Side-chain edits in a nanobody against a lipocalin-like protein

The starting design is a 124-residue nanobody whose binding loops rest against the strands and neighbouring loops of its target, a lipocalin-like domain-containing protein from Alphaproteobacteria. All structures and binding changes described here are computed predictions, not experimental observations.

Target sequence: MASPVSGGWHRIETREEFVDAFADKPLVDEGIHFILTADGRISGSVDKQPFSGKWYWSDGYFCRTVCLDGEDLGQDCEIIERRGYQMRYTREKGSGDTSIVEIKLP

Starting nanobody: QVQLVESGGGLVQPGGSLRLSCAASGFTFSHRQMNWVRQPPGKGLEWVSGIGARGGVKTYADSVEGRFTIIRDNDKKMVYLQMTSLKTEDTAVYYCARESKRSQFKPGRYLDVEGQGTQVTVSS

Predicted complex (target, then binder):
């Protein structure tokens, strides 16, 4: 018996795949708006506060450092998954909590 | 309007059980981590339990682990706290609380919305 296809989430394994799927596109959720540039920058807002940082890809993980309203929120490396226009990120290399944003379409 | 409305509190004997409910509205509930906190008489707020947005990650304060269970129903936009083996020390006003979006990017419990609370009294 084949495992049921989840119809769900595809894990992004490489930098190139990540850039193709999500770079330079607005990513949004309620009160969240940010862009991850292909060259490794983060900019946007969370609850209208400025949100910025840098990211890099390492060993199948999205790793980033970010600041929110001038506060350094530190580094994390995360599992990234795609489902259509949605990006799911799971903190602490998969052991942490999960959040979802989606590409804002014109 | 973001709202959290707690219910289900009451007077219960030591060793008894009680289930608290929290109805959420005005936000995308399934995208937010949720918590229970409590305020014992004459004391400050104490974190009790938390649950991840998808319900898979559950955490508990040491004082309640093994006795309390946090549950969420994303279809009904509800959070529950199932309490068993209640002790007089569990007497408090219990608040349902939404975790701040900061928690998505920084370790720690940063709460940005709480309800009005429900009283739990554990007494003979």
């Amino acid at each position: 018996m084949a495992s049921p296809v989840s119809g769900g989430w595809h894990r992004i394994e490489t930098r190139e795949e990540f850039v193709d799927a999500f770079a330079d596109k607005p990513l949004v959720d309620e009160g969240i708006h940010f862009i991850l540039t292909a060259d490794g920058r983060i900019s946007g807002s969370v609850d209208k506060q400025p949100f910025s940082g840098k990211w890099y890809w390492s060993d199948g993980y999205f790793c980033r450092t970010v600041c929110l309203d001038g506060e350094d929120l530190g580094q994390d490396c995360e599992i990234i998954e795609r489902r259509g226009y949605q990006m799911r990120y799971t903190r602490e290399k998969g052991s942490g909590d999960t959040s979802i944003v989606e590409i804002k379409l014109p | 309007q973001v709202q959290l409305v707690e219910s289900g509190g009451g007077l219960v004997q030591p060793g008894g059980s009680l289930r608290l409910s929290c109805a959420a509205s005005g936000f995308t509930f399934s995208h937010r981590q949720m918590n229970w906190v409590r305020q014992p008489p004459g004391k400050g707020l104490e974190w009790v339990s938390g649950i991840g947005a998808r319900g898979g990650v559950k955490t508990y304060a040491d004082s309640v682990e093994g006795r309390f269970t946090i549950i969420r129903d994303n279809d009904k936009k509800m959070v529950y706290l199932q309490m068993t083996s209640l002790k007089t020390e569990d007497t408090a006003v219990y608040y349902c609380a939404r975790e701040s979006k900061r928690s998505q990017f920084k370790p720690g419990r940063y709460l940005d919305v709480e309800g009005q609370g429900t009283q739990v009294t554990v007494s003979s």

Numbering runs sequentially along each chain, with no antibody scheme. Binder Thr28 and His31 hydrogen-bond to target Glu30 and Asp29, respectively, and binder Gln33 lies against target Asp97. In the nanobody's long third loop, Lys101 and Lys106 form salt bridges with target Asp47 and Glu71, Gln104 hydrogen-bonds to target Tyr89 and Arg91, and Phe105 rests on a hydrophobic patch. Each step edits the best nanobody so far, called the parent, and is judged against it.

Step 1, Phe105→Leu, is expected to hurt binding. The phenylalanine ring touches target Val46, Phe51 and Tyr89, and its backbone hydrogen-bonds to target Arg64. The leucine variant cannot be placed reliably, so its contacts are unknown. A smaller, nonaromatic side chain may cover this patch less well.

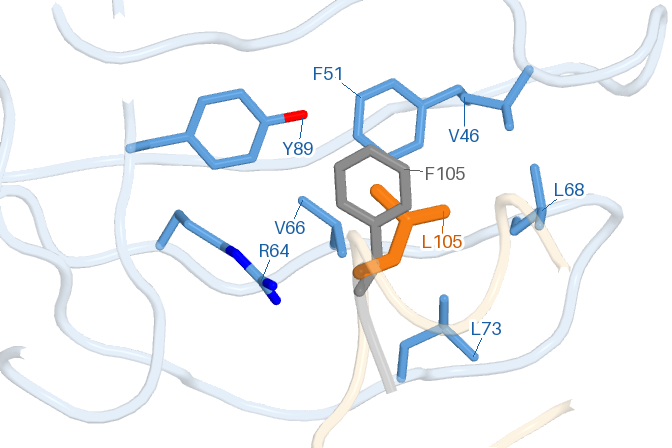
Phe105→Leu near target Val46, Phe51 and Tyr89, with the old side chain in gray, the new one in orange and target residues in blue. Only one of the repeated predictions is pictured each time, with dashes for its possible hydrogen bonds; the text follows the consensus of the predictions, so the two can differ.

Step 2 combines Gly52→Arg with Ser103→Asp and scores below the parent. The original residues only graze target Asp97 and Arg91, respectively. Both new charges look complementary to those neighbours, yet no dependable bound arrangement emerges. Arginine may be too bulky here, but the two effects cannot be separated.

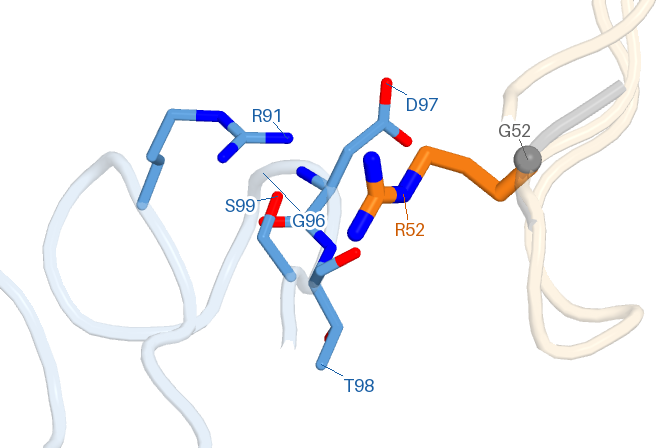
Gly52→Arg near target Arg91 and Asp97, with the variant overlaid on the parent's pose.

In step 3, Lys106→Phe is predicted to impair binding. The lysine pairs with target Glu71 and lies along target Leu73. Phenylalanine cannot make that salt bridge, and its rigid ring may fit poorly, although the variant's placement is too uncertain to tell.

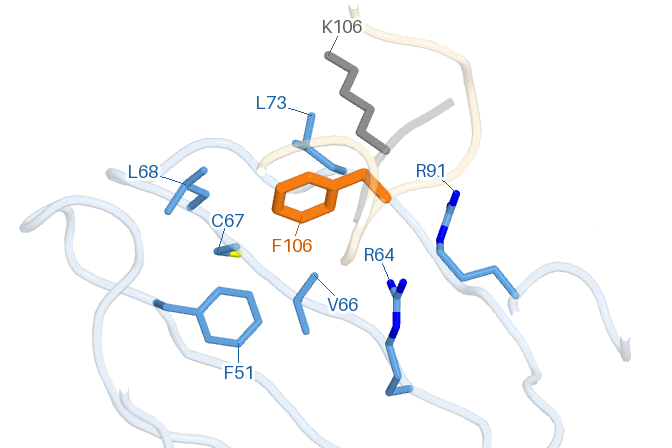
Lys106→Phe among target Arg64, Val66, Leu68 and Leu73.

Step 4, Lys101→Arg, scores about level with the parent. Both side chains hydrogen-bond to the backbone of target Glu30 and touch target Ile32, Val46 and Asp47. The salt bridge moves from target Asp47 to Asp29, plausibly an even trade. Elsewhere, binder Arg102 leaves target Leu68 and some like charges draw closer. The lysine stays.

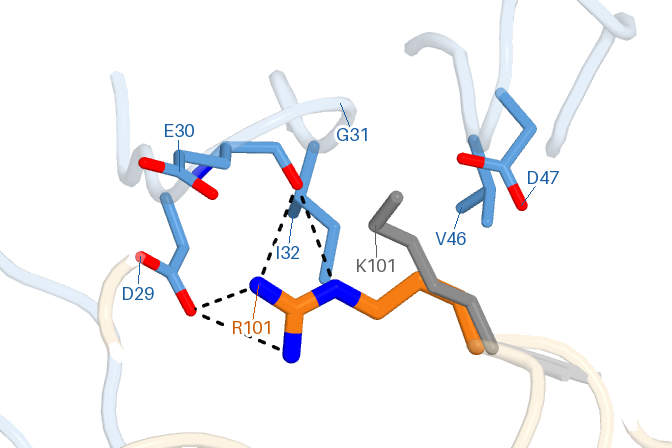
Lys101→Arg beside target Asp29, Glu30 and Asp47.

Step 5, Arg32→Tyr, is expected to help binding greatly. The arginine has no steady partner, whereas tyrosine hydrogen-bonds to Glu30 in a target loop. The binder's third loop also gains contacts, Gln104 with target Arg91 and Ser99, and Phe105 with target Arg64. The stiffer side chain may present its polar group more consistently and help seat the neighbouring loop. This variant becomes the parent.

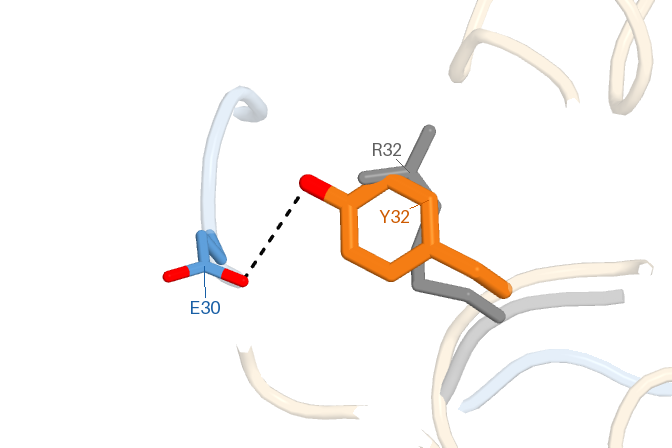
Arg32→Tyr next to target Glu30.

In step 6, Val57→Arg scores below the new parent. Valine rests on target Gly96, while arginine lies against target Asp97 without forming a salt bridge. Binder Tyr32 loses its hydrogen bond to target Glu30, and the backbone of binder Ala53 loses its bond to target Asp97. The longer side chain seems to unsettle the fit.

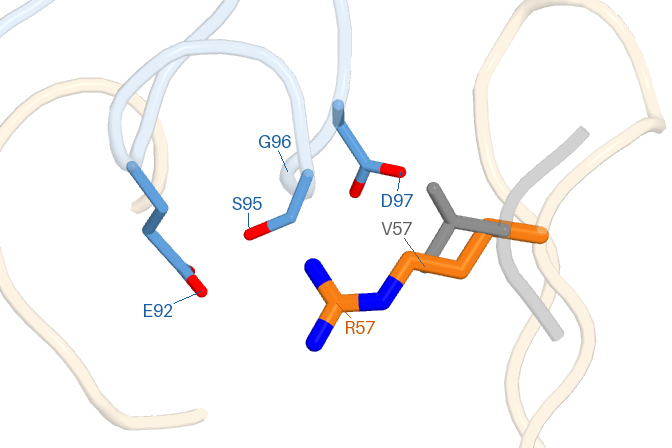
Val57→Arg beside target Gly96 and Asp97.

Step 7, Ser100→His, is predicted to impair binding. Either residue makes only glancing contact with target Asp47, so the contacts do not explain the result.

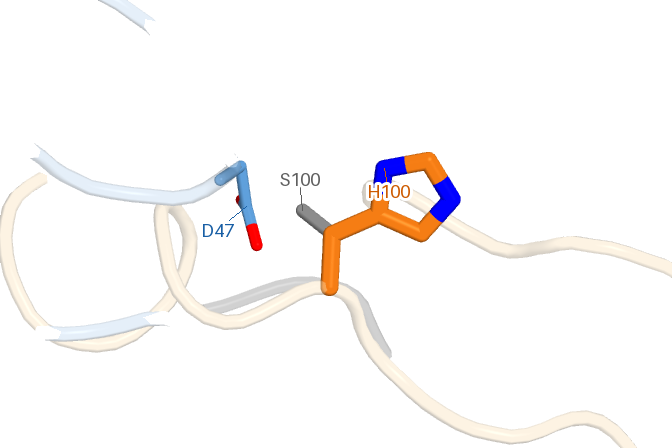
Ser100→His near target Asp47.

Step 8 pairs Gln33→Asp with Gly52→His, and together they are expected to hurt. Binder position 33 gives up its contact with target Asp97, which the new histidine now touches. Binder Tyr32 and Phe105 gain some packing, but the hydrogen bonds from binder Tyr32 and Ala53 disappear. Charge repulsion, crowding or both could be responsible.

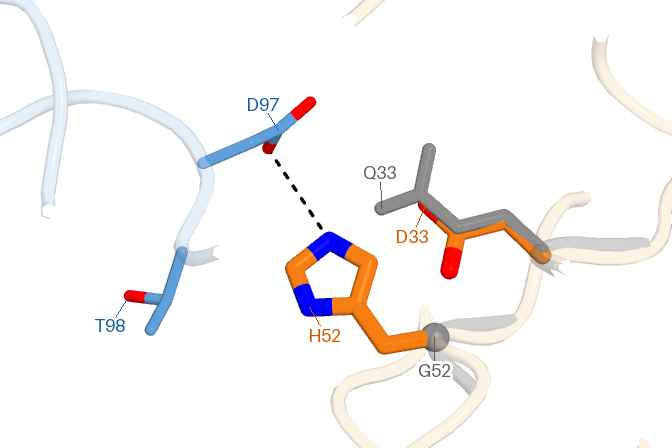
Gln33→Asp and Gly52→His near target Asp97 and Thr98, with the parent overlaid on the variant's pose.

Step 9, His31→Arg with Gln33→Lys, scores far below the parent. The histidine touches and hydrogen-bonds to target Asp29, and the glutamine lies against target Asp97. Positive charges facing these aspartates sound attractive, but the variant has no trustworthy modelled position. The longer side chains may not fit, though neither can be blamed individually.

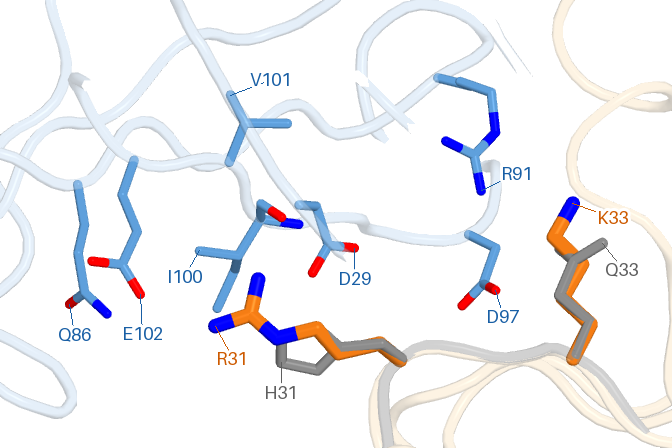
His31→Arg and Gln33→Lys near target Asp29, Asp97 and Ile100, with the variant overlaid on the parent's pose.

Step 10 combines Arg54→Phe with Gly56→Asn and is predicted to improve binding. The arginine touches target Ile100 but holds its positive charge close to target Arg88. Phenylalanine removes that opposition and lies across target Arg88, Thr98 and Ile100, whose nonpolar portions suit a ring. Binder position 56 has no steady contact before or after. That makes Phe54 the likelier contributor, although this step cannot establish it. Both edits are carried forward.

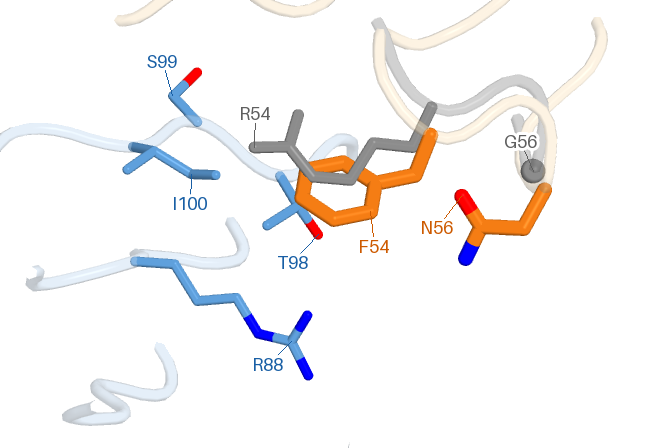
Arg54→Phe and Gly56→Asn with target Arg88, Thr98 and Ile100.

In step 11, Lys106→Ser scores above the parent. Serine gives up the salt bridge to target Glu71 but still touches target Leu73. Binder Phe105 gains packing against target Ile32 and Tyr89, and binder Val57 reaches target Asp97, while the hydrogen bond from binder Ala53 is lost. Exposed salt bridges often contribute little because water competes for both charges, and a small residue may let the loop settle better. Ser106 joins the parent.

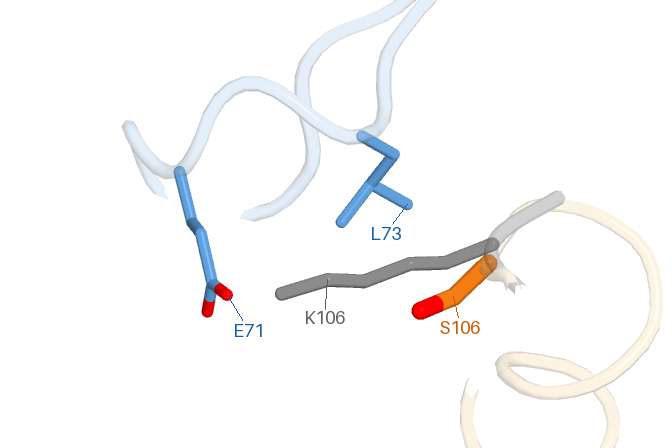
Lys106→Ser beside target Glu71 and Leu73.

Step 12, His31→Asn, is expected to hurt badly. Asparagine preserves the hydrogen bond to target Asp29 but not the ring's packing against target Asp29 and Ile100. Binder Ala53 regains its bond, but binder Gln33 loses the hydrogen bond it makes to target Arg91 in this parent. Histidine's flat shape apparently matters along with its polarity.

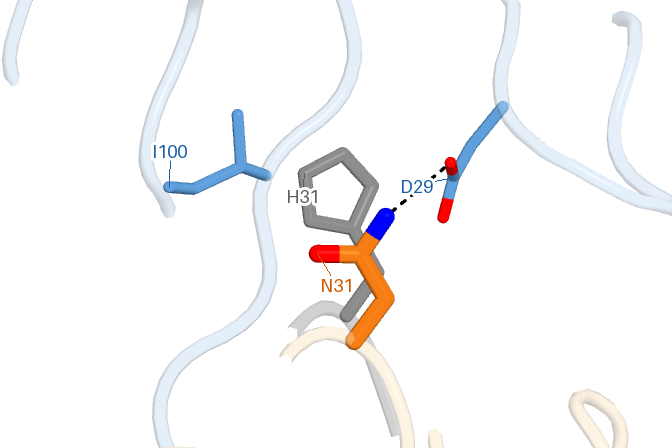
His31→Asn with target Asp29 and Ile100.

Step 13, Ser106→Asn, is predicted to impair binding severely. Both residues touch target Leu73, so the visible changes lie elsewhere. Despite gains at binder Ala53 and Gln104, binder His31 and Tyr32 lose packing against target Ile100 and Glu30, and binder Gln33 loses its bond to target Arg91. Size alone is an unlikely cause, since the longer lysine was tolerated. Bulk near the backbone, which asparagine shares with phenylalanine, may shift how the nanobody sits.

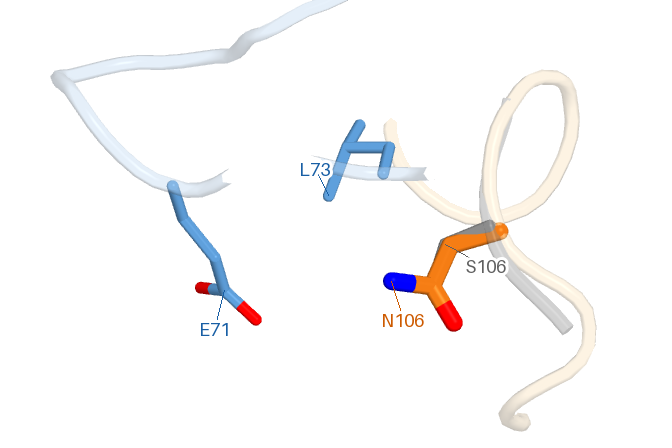
Ser106→Asn beside target Glu71 and Leu73.

In step 14, Gln33→Asp alone scores far below the parent. Glutamine hydrogen-bonds to target Arg91 while resting against target Asp97. Aspartate keeps neither interaction and brings a negative charge close to that acidic residue, as binder Glu99 now does too. Binder Val57 also comes away from target Gly96 and Asp97. Repulsion is a likely contributor.

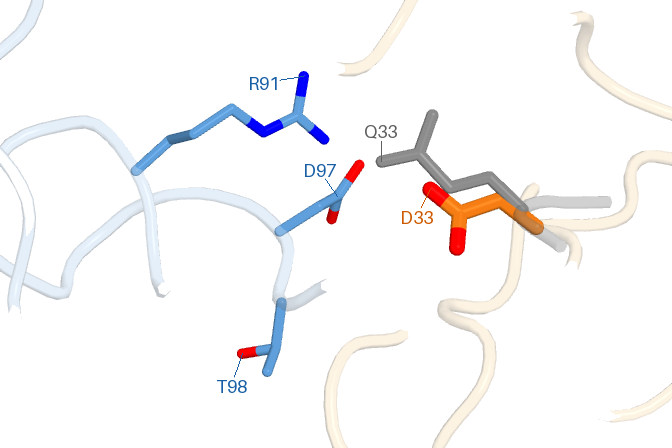
Gln33→Asp near target Arg91, Asp97 and Thr98.

Step 15, Gln33→Lys, is expected to hurt binding. Lysine forms a salt bridge with target Asp97, and the binder's third loop gains backbone hydrogen bonds. However, the glutamine's bond to target Arg91 is gone, as is packing by binder His31 and Tyr32. With opposite target charges so close together, a neutral amide seems to suit this spot better than either charge.

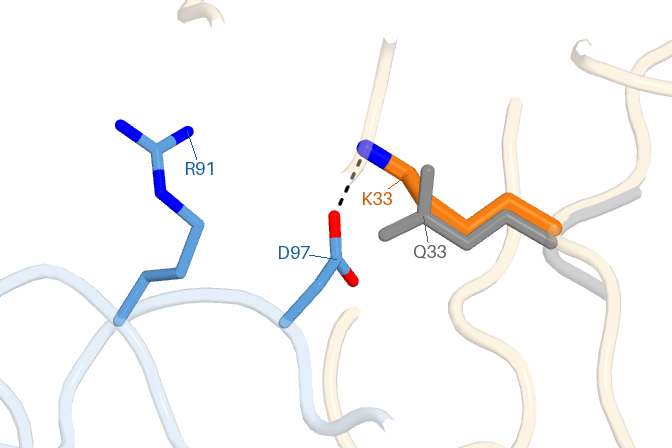
Gln33→Lys near target Arg91 and Asp97.

Step 16, Gly52→Ala, is predicted to impair binding sharply. Alanine presses against target Asp97, which glycine only brushes. Binder His31 and Tyr32 again lose packing, and binder Gln33 its hydrogen bond. Even a methyl group may hold the surfaces apart here, a reading consistent with the paired edits that put arginine or histidine at this position.

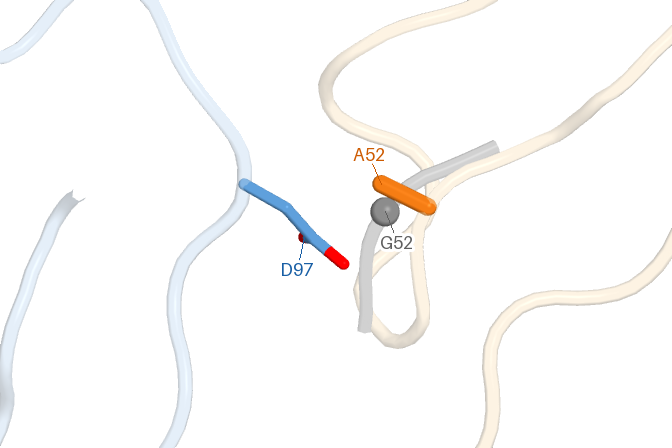
Gly52→Ala next to target Asp97.

Step 17, Phe54→Arg, scores below the parent. Arginine touches and hydrogen-bonds to target Thr98, but it loses the ring's packing against target Arg88 and Ile100 and again brings two positive charges together. Because binder Asn56 remains, this reversal isolates position 54 and supports a benefit from phenylalanine. The contribution of Asn56 is unresolved.

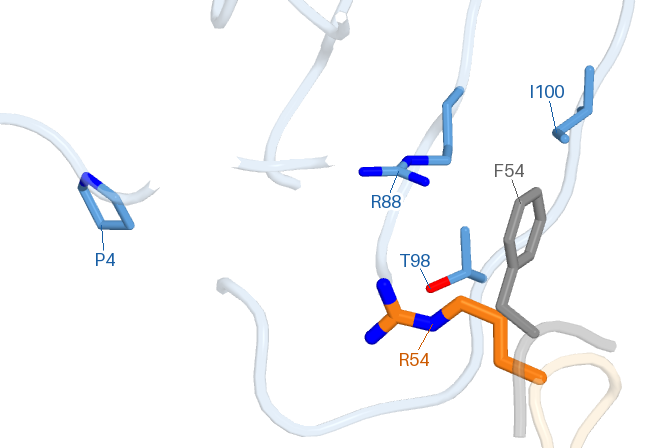
Phe54→Arg with target Arg88, Thr98 and Ile100.

The best design overall comes from step 11. It carries Arg32→Tyr, Arg54→Phe, Gly56→Asn and Lys106→Ser, scores far above the start, and has a confidently predicted interface.

Final nanobody: QVQLVESGGGLVQPGGSLRLSCAASGFTFSHYQMNWVRQPPGKGLEWVSGIGAFGNVKTYADSVEGRFTIIRDNDKKMVYLQMTSLKTEDTAVYYCARESKRSQFSPGRYLDVEGQGTQVTVSS

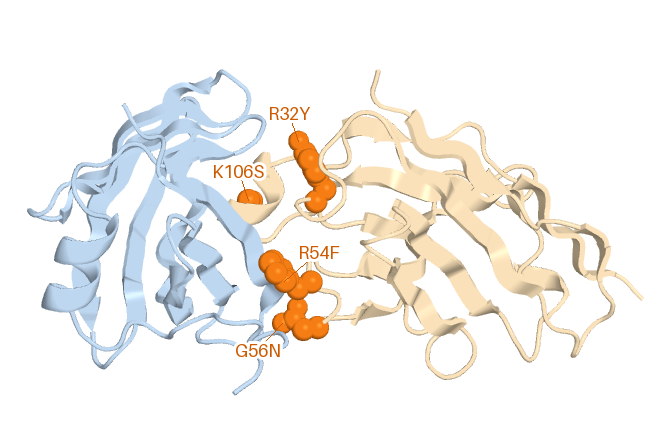
The whole final complex, with the target in pale blue, the binder in pale orange and side chains that differ from the start as orange spheres.

Against this target, the predictions favor rings at four binder positions. Polar rings, His31 and Tyr32, combine packing with hydrogen bonds to target Asp29 and Glu30. Nonpolar rings cover the strands, Phe54 over target Arg88, Thr98 and Ile100, and Phe105 over target Ile32, Val46, Phe51 and Tyr89. Neutral Gln33 is preferred between target Arg91 and Asp97, while binder position 101 accepts lysine or arginine near the target's aspartates. Binder Thr28, Arg102 and Gln104 add polar contacts, though no alternatives were tried there.

Elsewhere on the binder, the predictions favor compact residues: glycine at 52, valine at 57, and serine at 100 and 106. They argue against adding bulk at these positions, placing a positive charge beside target Arg88, or putting either charge at binder position 33. Above all, a nearby opposite charge is not reason enough for an edit, since predicted binding here appears to depend more on close fit than on extra salt bridges.